# Nanobody substitutions against a bacterial Aha1-like domain

The target is the bacterial Activator of Hsp90 ATPase homologue 1/2-like C-terminal domain-containing protein.

Target sequence: MTTLPAAAFDPALDLELKREVAVPPHLVWRAWTEPALLTQWFTPAPWRTTHCEIDLRPGGQFRTVMEGPNGEKNDSTGCFLFVVPETLLVFTDALGPGYRPLGSGFMTASIAIEPTATGTLYTARALHKDEAGRKQHEEMGFQQGWGTALDQLVALVRGM

Starting nanobody, numbered sequentially like the target: QVQLVESGGGLVQAGGSLRLSCAASGSISSNRVMGWYRQAPGKQRELVAAIFSGGNTKYADSVKGRFTISRDNAKNTVYLQMNSLKPGDTAVYYCNLELMFGFVISTYWGQGTQVTVSS

Predicted structure:
């Protein structure tokens, strides 16, 4: 089994949400990796994820289609960079499927899943190109947005 | 599809004022940033002002104290009040919208409105 080195957290470039949640690690993994589950939690209400495509491998497509309460629409595609079952998921919006550069990009995200005695230690990081991007993401409400999405994931998993 | 419609540009003498508007199709929902960028010929597009969903604002140093960004949530519209205009403010002004959908940020641009400040 190959364990990837944890990237050092860079407070100038990175944002982090870290929580222990009382749900099993394998269910957190399923919620992230099964399209039928991901669409139920991925976007903070009142937005909805209406479609999701997951090719769960390095370079595989990660596509989400979302709709806001007042007609906002988003159809985004990026790719996975690392897929370590029940442990680590890394994806980016800077590269498309097959690592094709997109000419733009906001972040690379990592979702680390660690078992604990009572559930899962969930560590989500957003990695930014520069301090301006980090500050923008923080001021747009990173903690609130990613925190609400995690609450929705936990609620979904608990009802399974 | 999200669309941004700018208005209010034009020709004005130095020292004068203009008010730009940008109406966005869609929501006054949280997790968004609206703002204004400007681009003079041959130059890179630069931030002028932004207003975050919580009401916090940000300004370029070159316009601080002269320009004011504001928002009407009911109309899904952002305004830029530009006072004490200088010839160096001449540019195409672009409305910008950034939406955050949890883990996804999408960026939208208006078509731009010309602001010309004569000496």

All structures and binding effects described here are computed, with no input from experiments.

## G26→I + S29→N

With G26→I + S29→N in CDR1, predicted binding is essentially unchanged. I26 rests against target N70, whereas the glycine only grazed target E72, and N29 gives up a faint contact with target W47. Elsewhere, binder S27 loses its backbone hydrogen bond to target E72, and binder M100 replaces I105 against target H137. Gains and losses may cancel, and the starting sequence remains the working design.

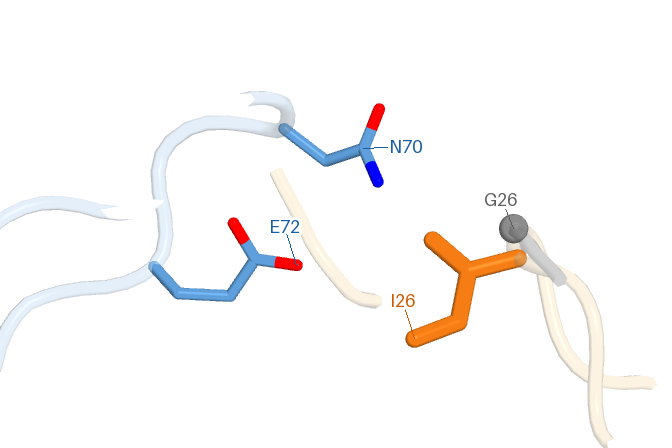
G26→I near target N70 and E72, with the old binder overlaid on the new pose and the old side chain gray, the new one orange and target residues blue. Each close-up shows one of several predicted models, with close polar atoms joined by dashes; only those that persist from model to model count as bonds in the text.

## F103→P + I105→V

The CDR3 variant F103→P + I105→V is expected to be a weaker binder. Its placement is uncertain, leaving only the old contacts to interpret. Binder F103 sits among target W32, W41, F42, W146 and A149, while I105 meets target F106, H137 and M140. Both replacements offer less nonpolar surface, and proline also restricts the backbone, so either could contribute. Neither is kept.

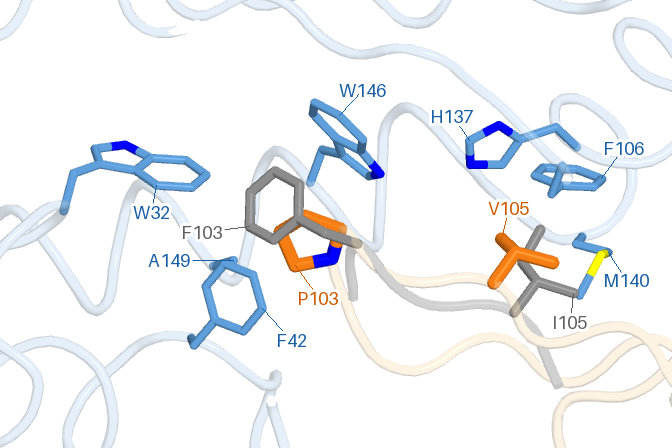
F103→P + I105→V with target W32, F42, F106, H137, M140, W146 and A149.

## S30→V + F52→Y

Combining S30→V in CDR1 with F52→Y in CDR2 reduces predicted binding. The complex cannot be modelled reliably. Binder S30 has no consistent partner, and F52 lies against target E139, where an added hydroxyl might seem compatible. These contacts do not explain the decline, and the working design stands.

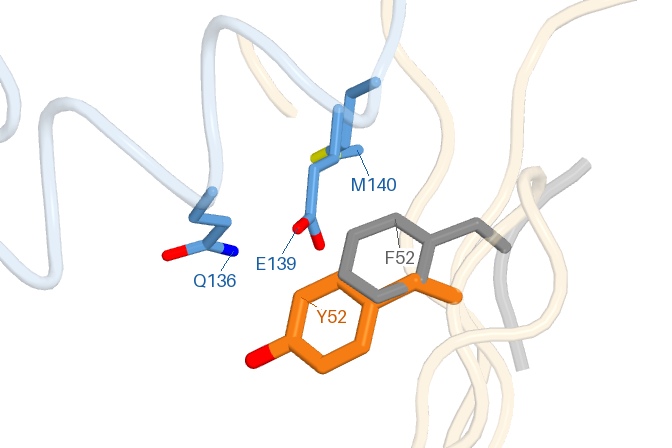
F52→Y beside target Q136, E139 and M140.

## S29→N + L99→N

Computed binding goes down with S29→N in CDR1 + L99→N in CDR3. No dependable pose emerges. The original residues only brush the target, S29 at W47 and L99 at M140. Because S29→N appeared earlier in a neutral pair, suspicion leans toward L99→N, which may remove nonpolar support for the loop. The pair is dropped.

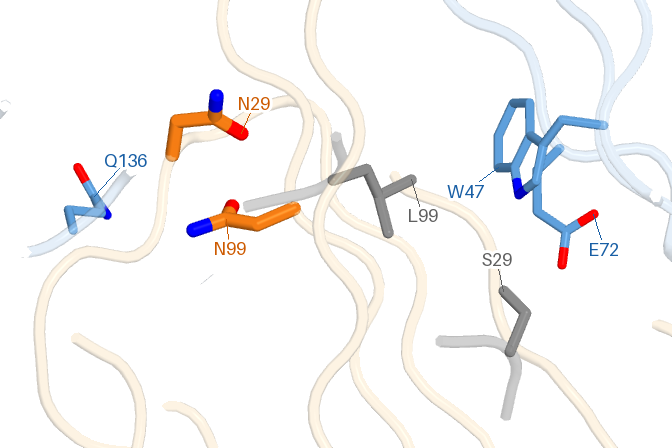
S29→N + L99→N with target W47, E72 and Q136.

## N31→L

The single CDR1 substitution N31→L is predicted to improve binding. The asparagine has only marginal contact with target M140, whereas leucine packs against Q144 on a target helix. Glutamine has nonpolar methylene groups beneath its amide, which plausibly suit leucine. Although binder I105 loses contact with target H137, the variant becomes the working design.

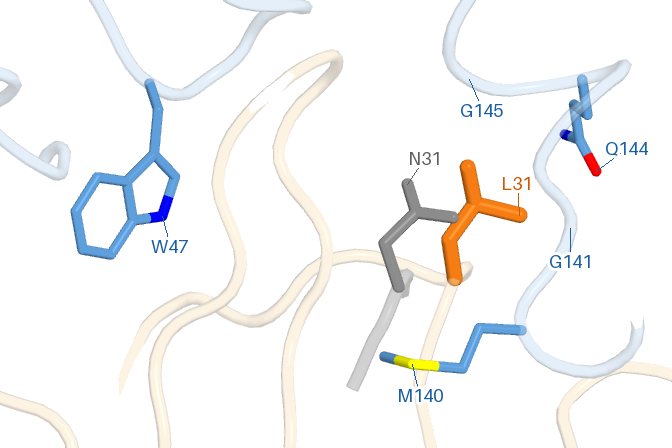
N31→L with target W47, M140, G141, Q144 and G145.

## G54→Q + I105→V

Predicted binding is weaker for G54→Q in CDR2 + I105→V in CDR3. Q54 just reaches target E139, where glycine had no regular contact. V105, one carbon smaller than isoleucine, holds on to target F106 but no longer reaches M140. That lost packing is a plausible cause, though the glutamine may also matter. Both are set aside.

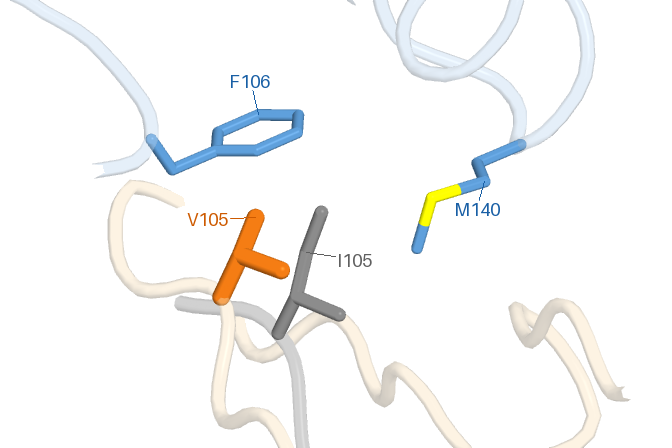
I105→V beside target F106 and M140.

## I105→E

On its own, I105→E in CDR3 sharply reduces predicted binding. The variant has no trustworthy pose, but the isoleucine it replaces lies against target F106 and M140. A carboxylate there would probably shed water without finding a compensating partner. Together with the valine variants, this suggests a need for a sizeable hydrophobic residue, and I105 stays.

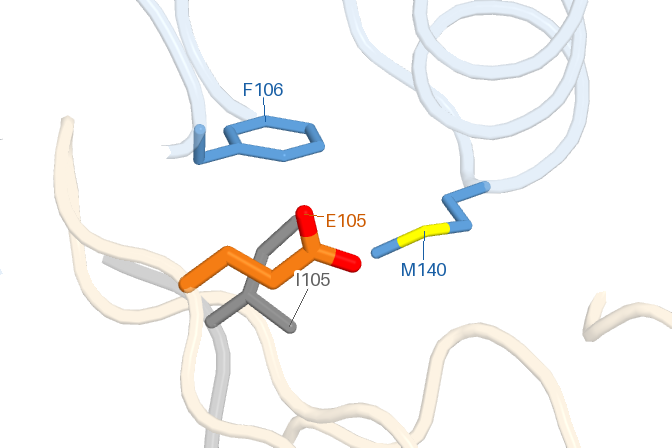
I105→E with target F106 and M140.

## R32→W + G102→M

R32→W in CDR1 + G102→M in CDR3 is expected to give a much weaker binder. Its position on the target is unresolved. Binder R32 scarcely meets target M140, while G102 forms a backbone hydrogen bond with target W146. Such a close approach may leave no room for methionine, although the bulky tryptophan could also be responsible. The working design retains both original residues.

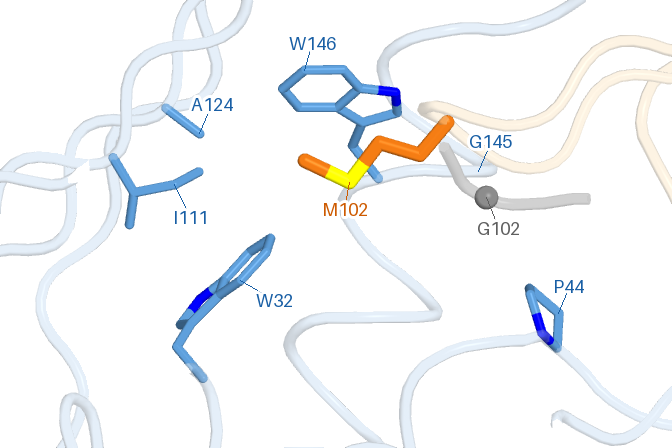
G102→M overlaid on the earlier design's pose, with target W32, P44, G145 and W146.

## S27→R + S106→Y

With S27→R in CDR1 + S106→Y in CDR3, computed binding goes down steeply. No convincing complex is obtained. In the working design, S27 lies against target P69 and makes a backbone hydrogen bond to E72, and S106 hydrogen-bonds to target N74. Much larger side chains could crowd either site, and neither is adopted.

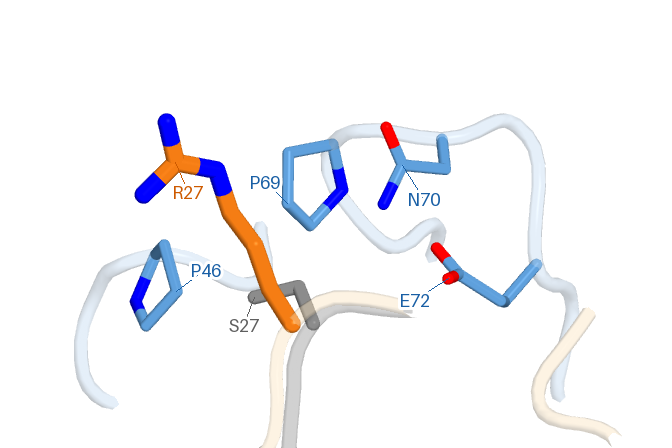
S27→R overlaid on the earlier design's pose, near target P46, P69, N70 and E72.

## F52→W + V104→P

Predicted binding is far weaker after F52→W in CDR2 + V104→P in CDR3. The new contacts cannot be assigned with confidence. Tryptophan enlarges the ring that rests on target E139, while proline replaces the valine against target M66 and removes a backbone NH. Crowding or loop distortion could account for the result, and the variant is discarded.

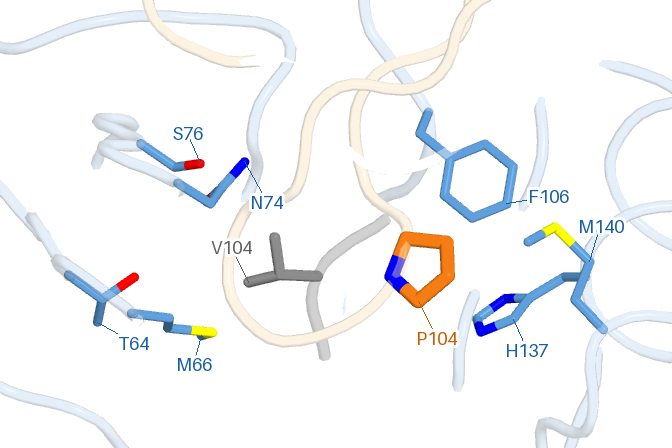
V104→P with target T64, M66, N74, S76 and F106.

## S30→G + L31→I

The adjacent CDR1 substitutions S30→G + L31→I are predicted to impair binding severely. The binding geometry is left in doubt. Isoleucine branches closer to the backbone than leucine and may fit target Q144 poorly. Binder S30 makes no lasting target contact, but glycine there could loosen the loop. The working design keeps S30 and L31.

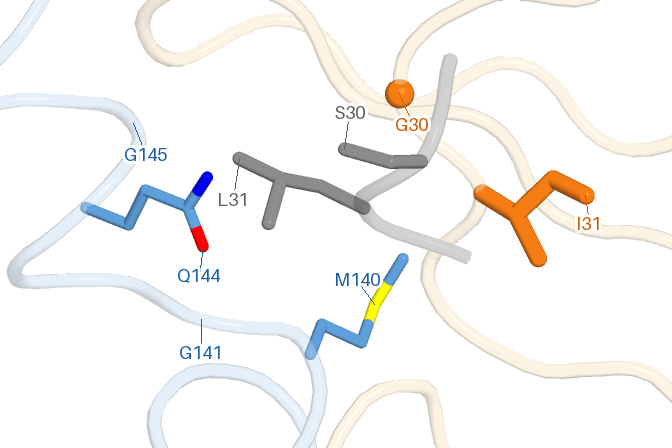
S30→G + L31→I overlaid on the earlier design's pose, with target M140, G141, Q144 and G145.

## L99→I + S106→D

For L99→I + S106→D, both in CDR3, predicted binding is reduced. I99 skims target M140 just as leucine does, and D106 preserves the serine's hydrogen bond to target N74. The contacts therefore offer no explanation, though the added charge or altered branching might carry a cost. Neither substitution goes forward.

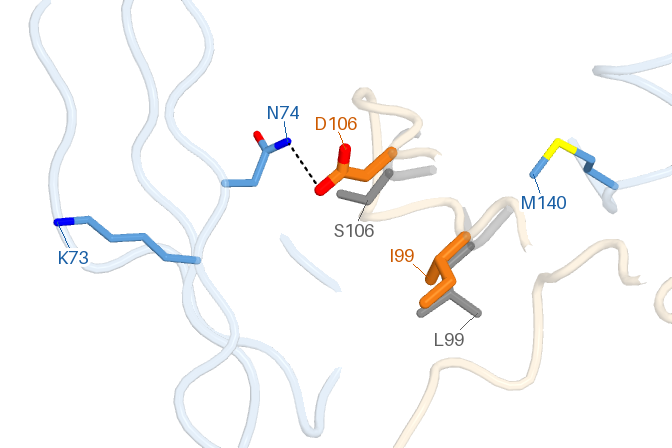
L99→I + S106→D with target K73, N74 and M140.

## S106→G

S106→G alone, in CDR3, makes predicted binding much weaker. No pose is well supported. Glycine lacks the hydroxyl of the serine that hydrogen-bonds to target N74, and it makes the backbone more flexible. Since the aspartate variant kept that bond and still declined, serine's size and neutrality may matter too. S106 is retained.

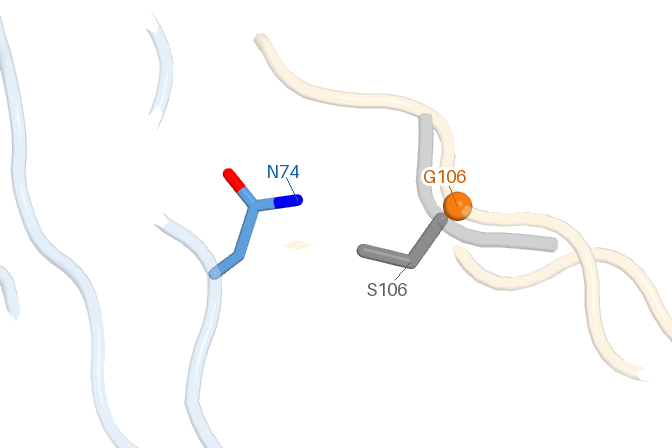
S106→G overlaid on the earlier design's pose, beside target N74.

## G54→S + F101→L

Computed binding goes up markedly with G54→S in CDR2 + F101→L in CDR3. L101 keeps the phenylalanine's contacts with target W47 and M66 and adds N74, which F101 also touched in the starting design. S54 lightly touches target E139, where glycine had no stable partner, and binder F52 gains packing against target M140. Leucine may fit its site better than a rigid ring, but the two effects cannot be separated. Both enter the working design.

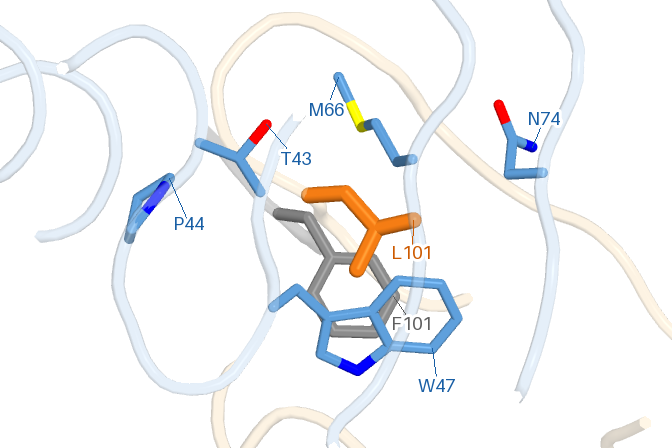
F101→L with target T43, P44, W47, M66 and N74.

## R32→Y + E98→K

Predicted binding is improved by R32→Y in CDR1 + E98→K in CDR3. Y32, like the arginine, makes only slight contact with target M140. K98 preserves the glutamate's hydrogen bond to target Q136, whose neutral amide can partner either charge, and adds packing against Q136 and M140. Binder V104 meanwhile loses a contact with target S76. Lysine's longer aliphatic stem may help, although tyrosine could contribute indirectly. Both are carried forward.

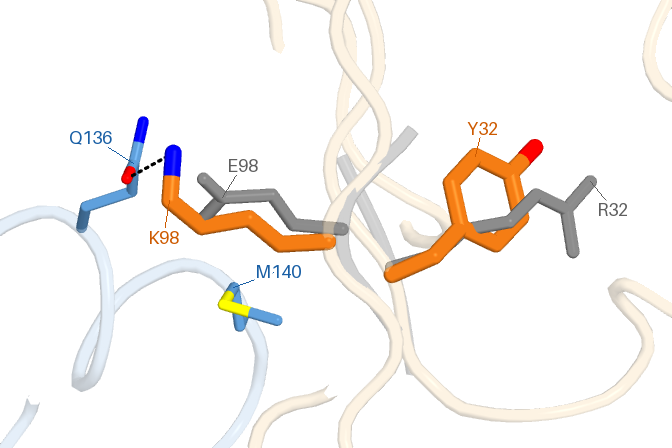
R32→Y + E98→K with target Q136 and M140.

## Resulting design

The best design carries N31→L + R32→Y + G54→S + E98→K + F101→L. It is expected to be a much stronger binder than the starting nanobody, and its interface is modelled with confidence.

Final sequence: QVQLVESGGGLVQAGGSLRLSCAASGSISSLYVMGWYRQAPGKQRELVAAIFSSGNTKYADSVKGRFTISRDNAKNTVYLQMNSLKPGDTAVYYCNLKLMLGFVISTYWGQGTQVTVSS

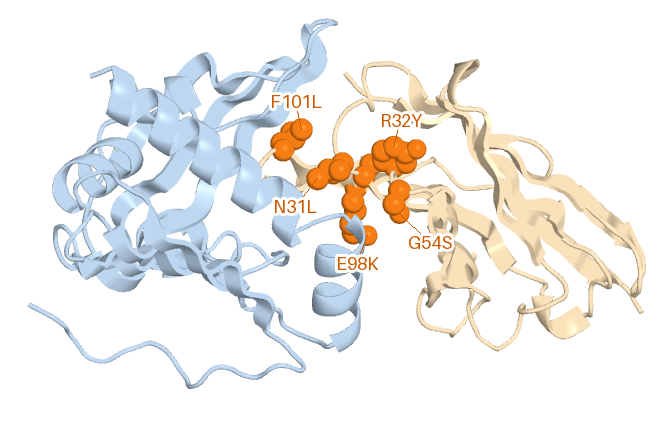
The whole final complex, with the target pale blue, the binder pale orange and side chains that differ from the start as orange spheres.

## What the predictions favor

The predictions favor a largely hydrophobic CDR3. Binder F103 places an aromatic ring among target W32, W41, F42, W146 and A149. Around it, binder M100 covers target M140, G141 and F142, L101 meets W47, M66 and N74, V104 rests on M66, and I105 spans F106 and M140.

The target's helical face from Q136 to Q144 suits nonpolar packing combined with hydrogen bonds. Binder L31 packs against Q144, V33 and F52 against Q136 and M140, while K98 bonds to Q136 and N56 to E139. Small residues are favored at binder S27, near target P69 and E72, at S106, beside target N74, and probably at G102.

The clearest substitutions to avoid are an acidic residue at binder position 105 and glycine at 106. Evidence from pairs only also cautions against proline at 103 or 104, valine at 105, larger rings at 52, isoleucine at 31, replacing L99, and bulky residues at 27, 102 or 106.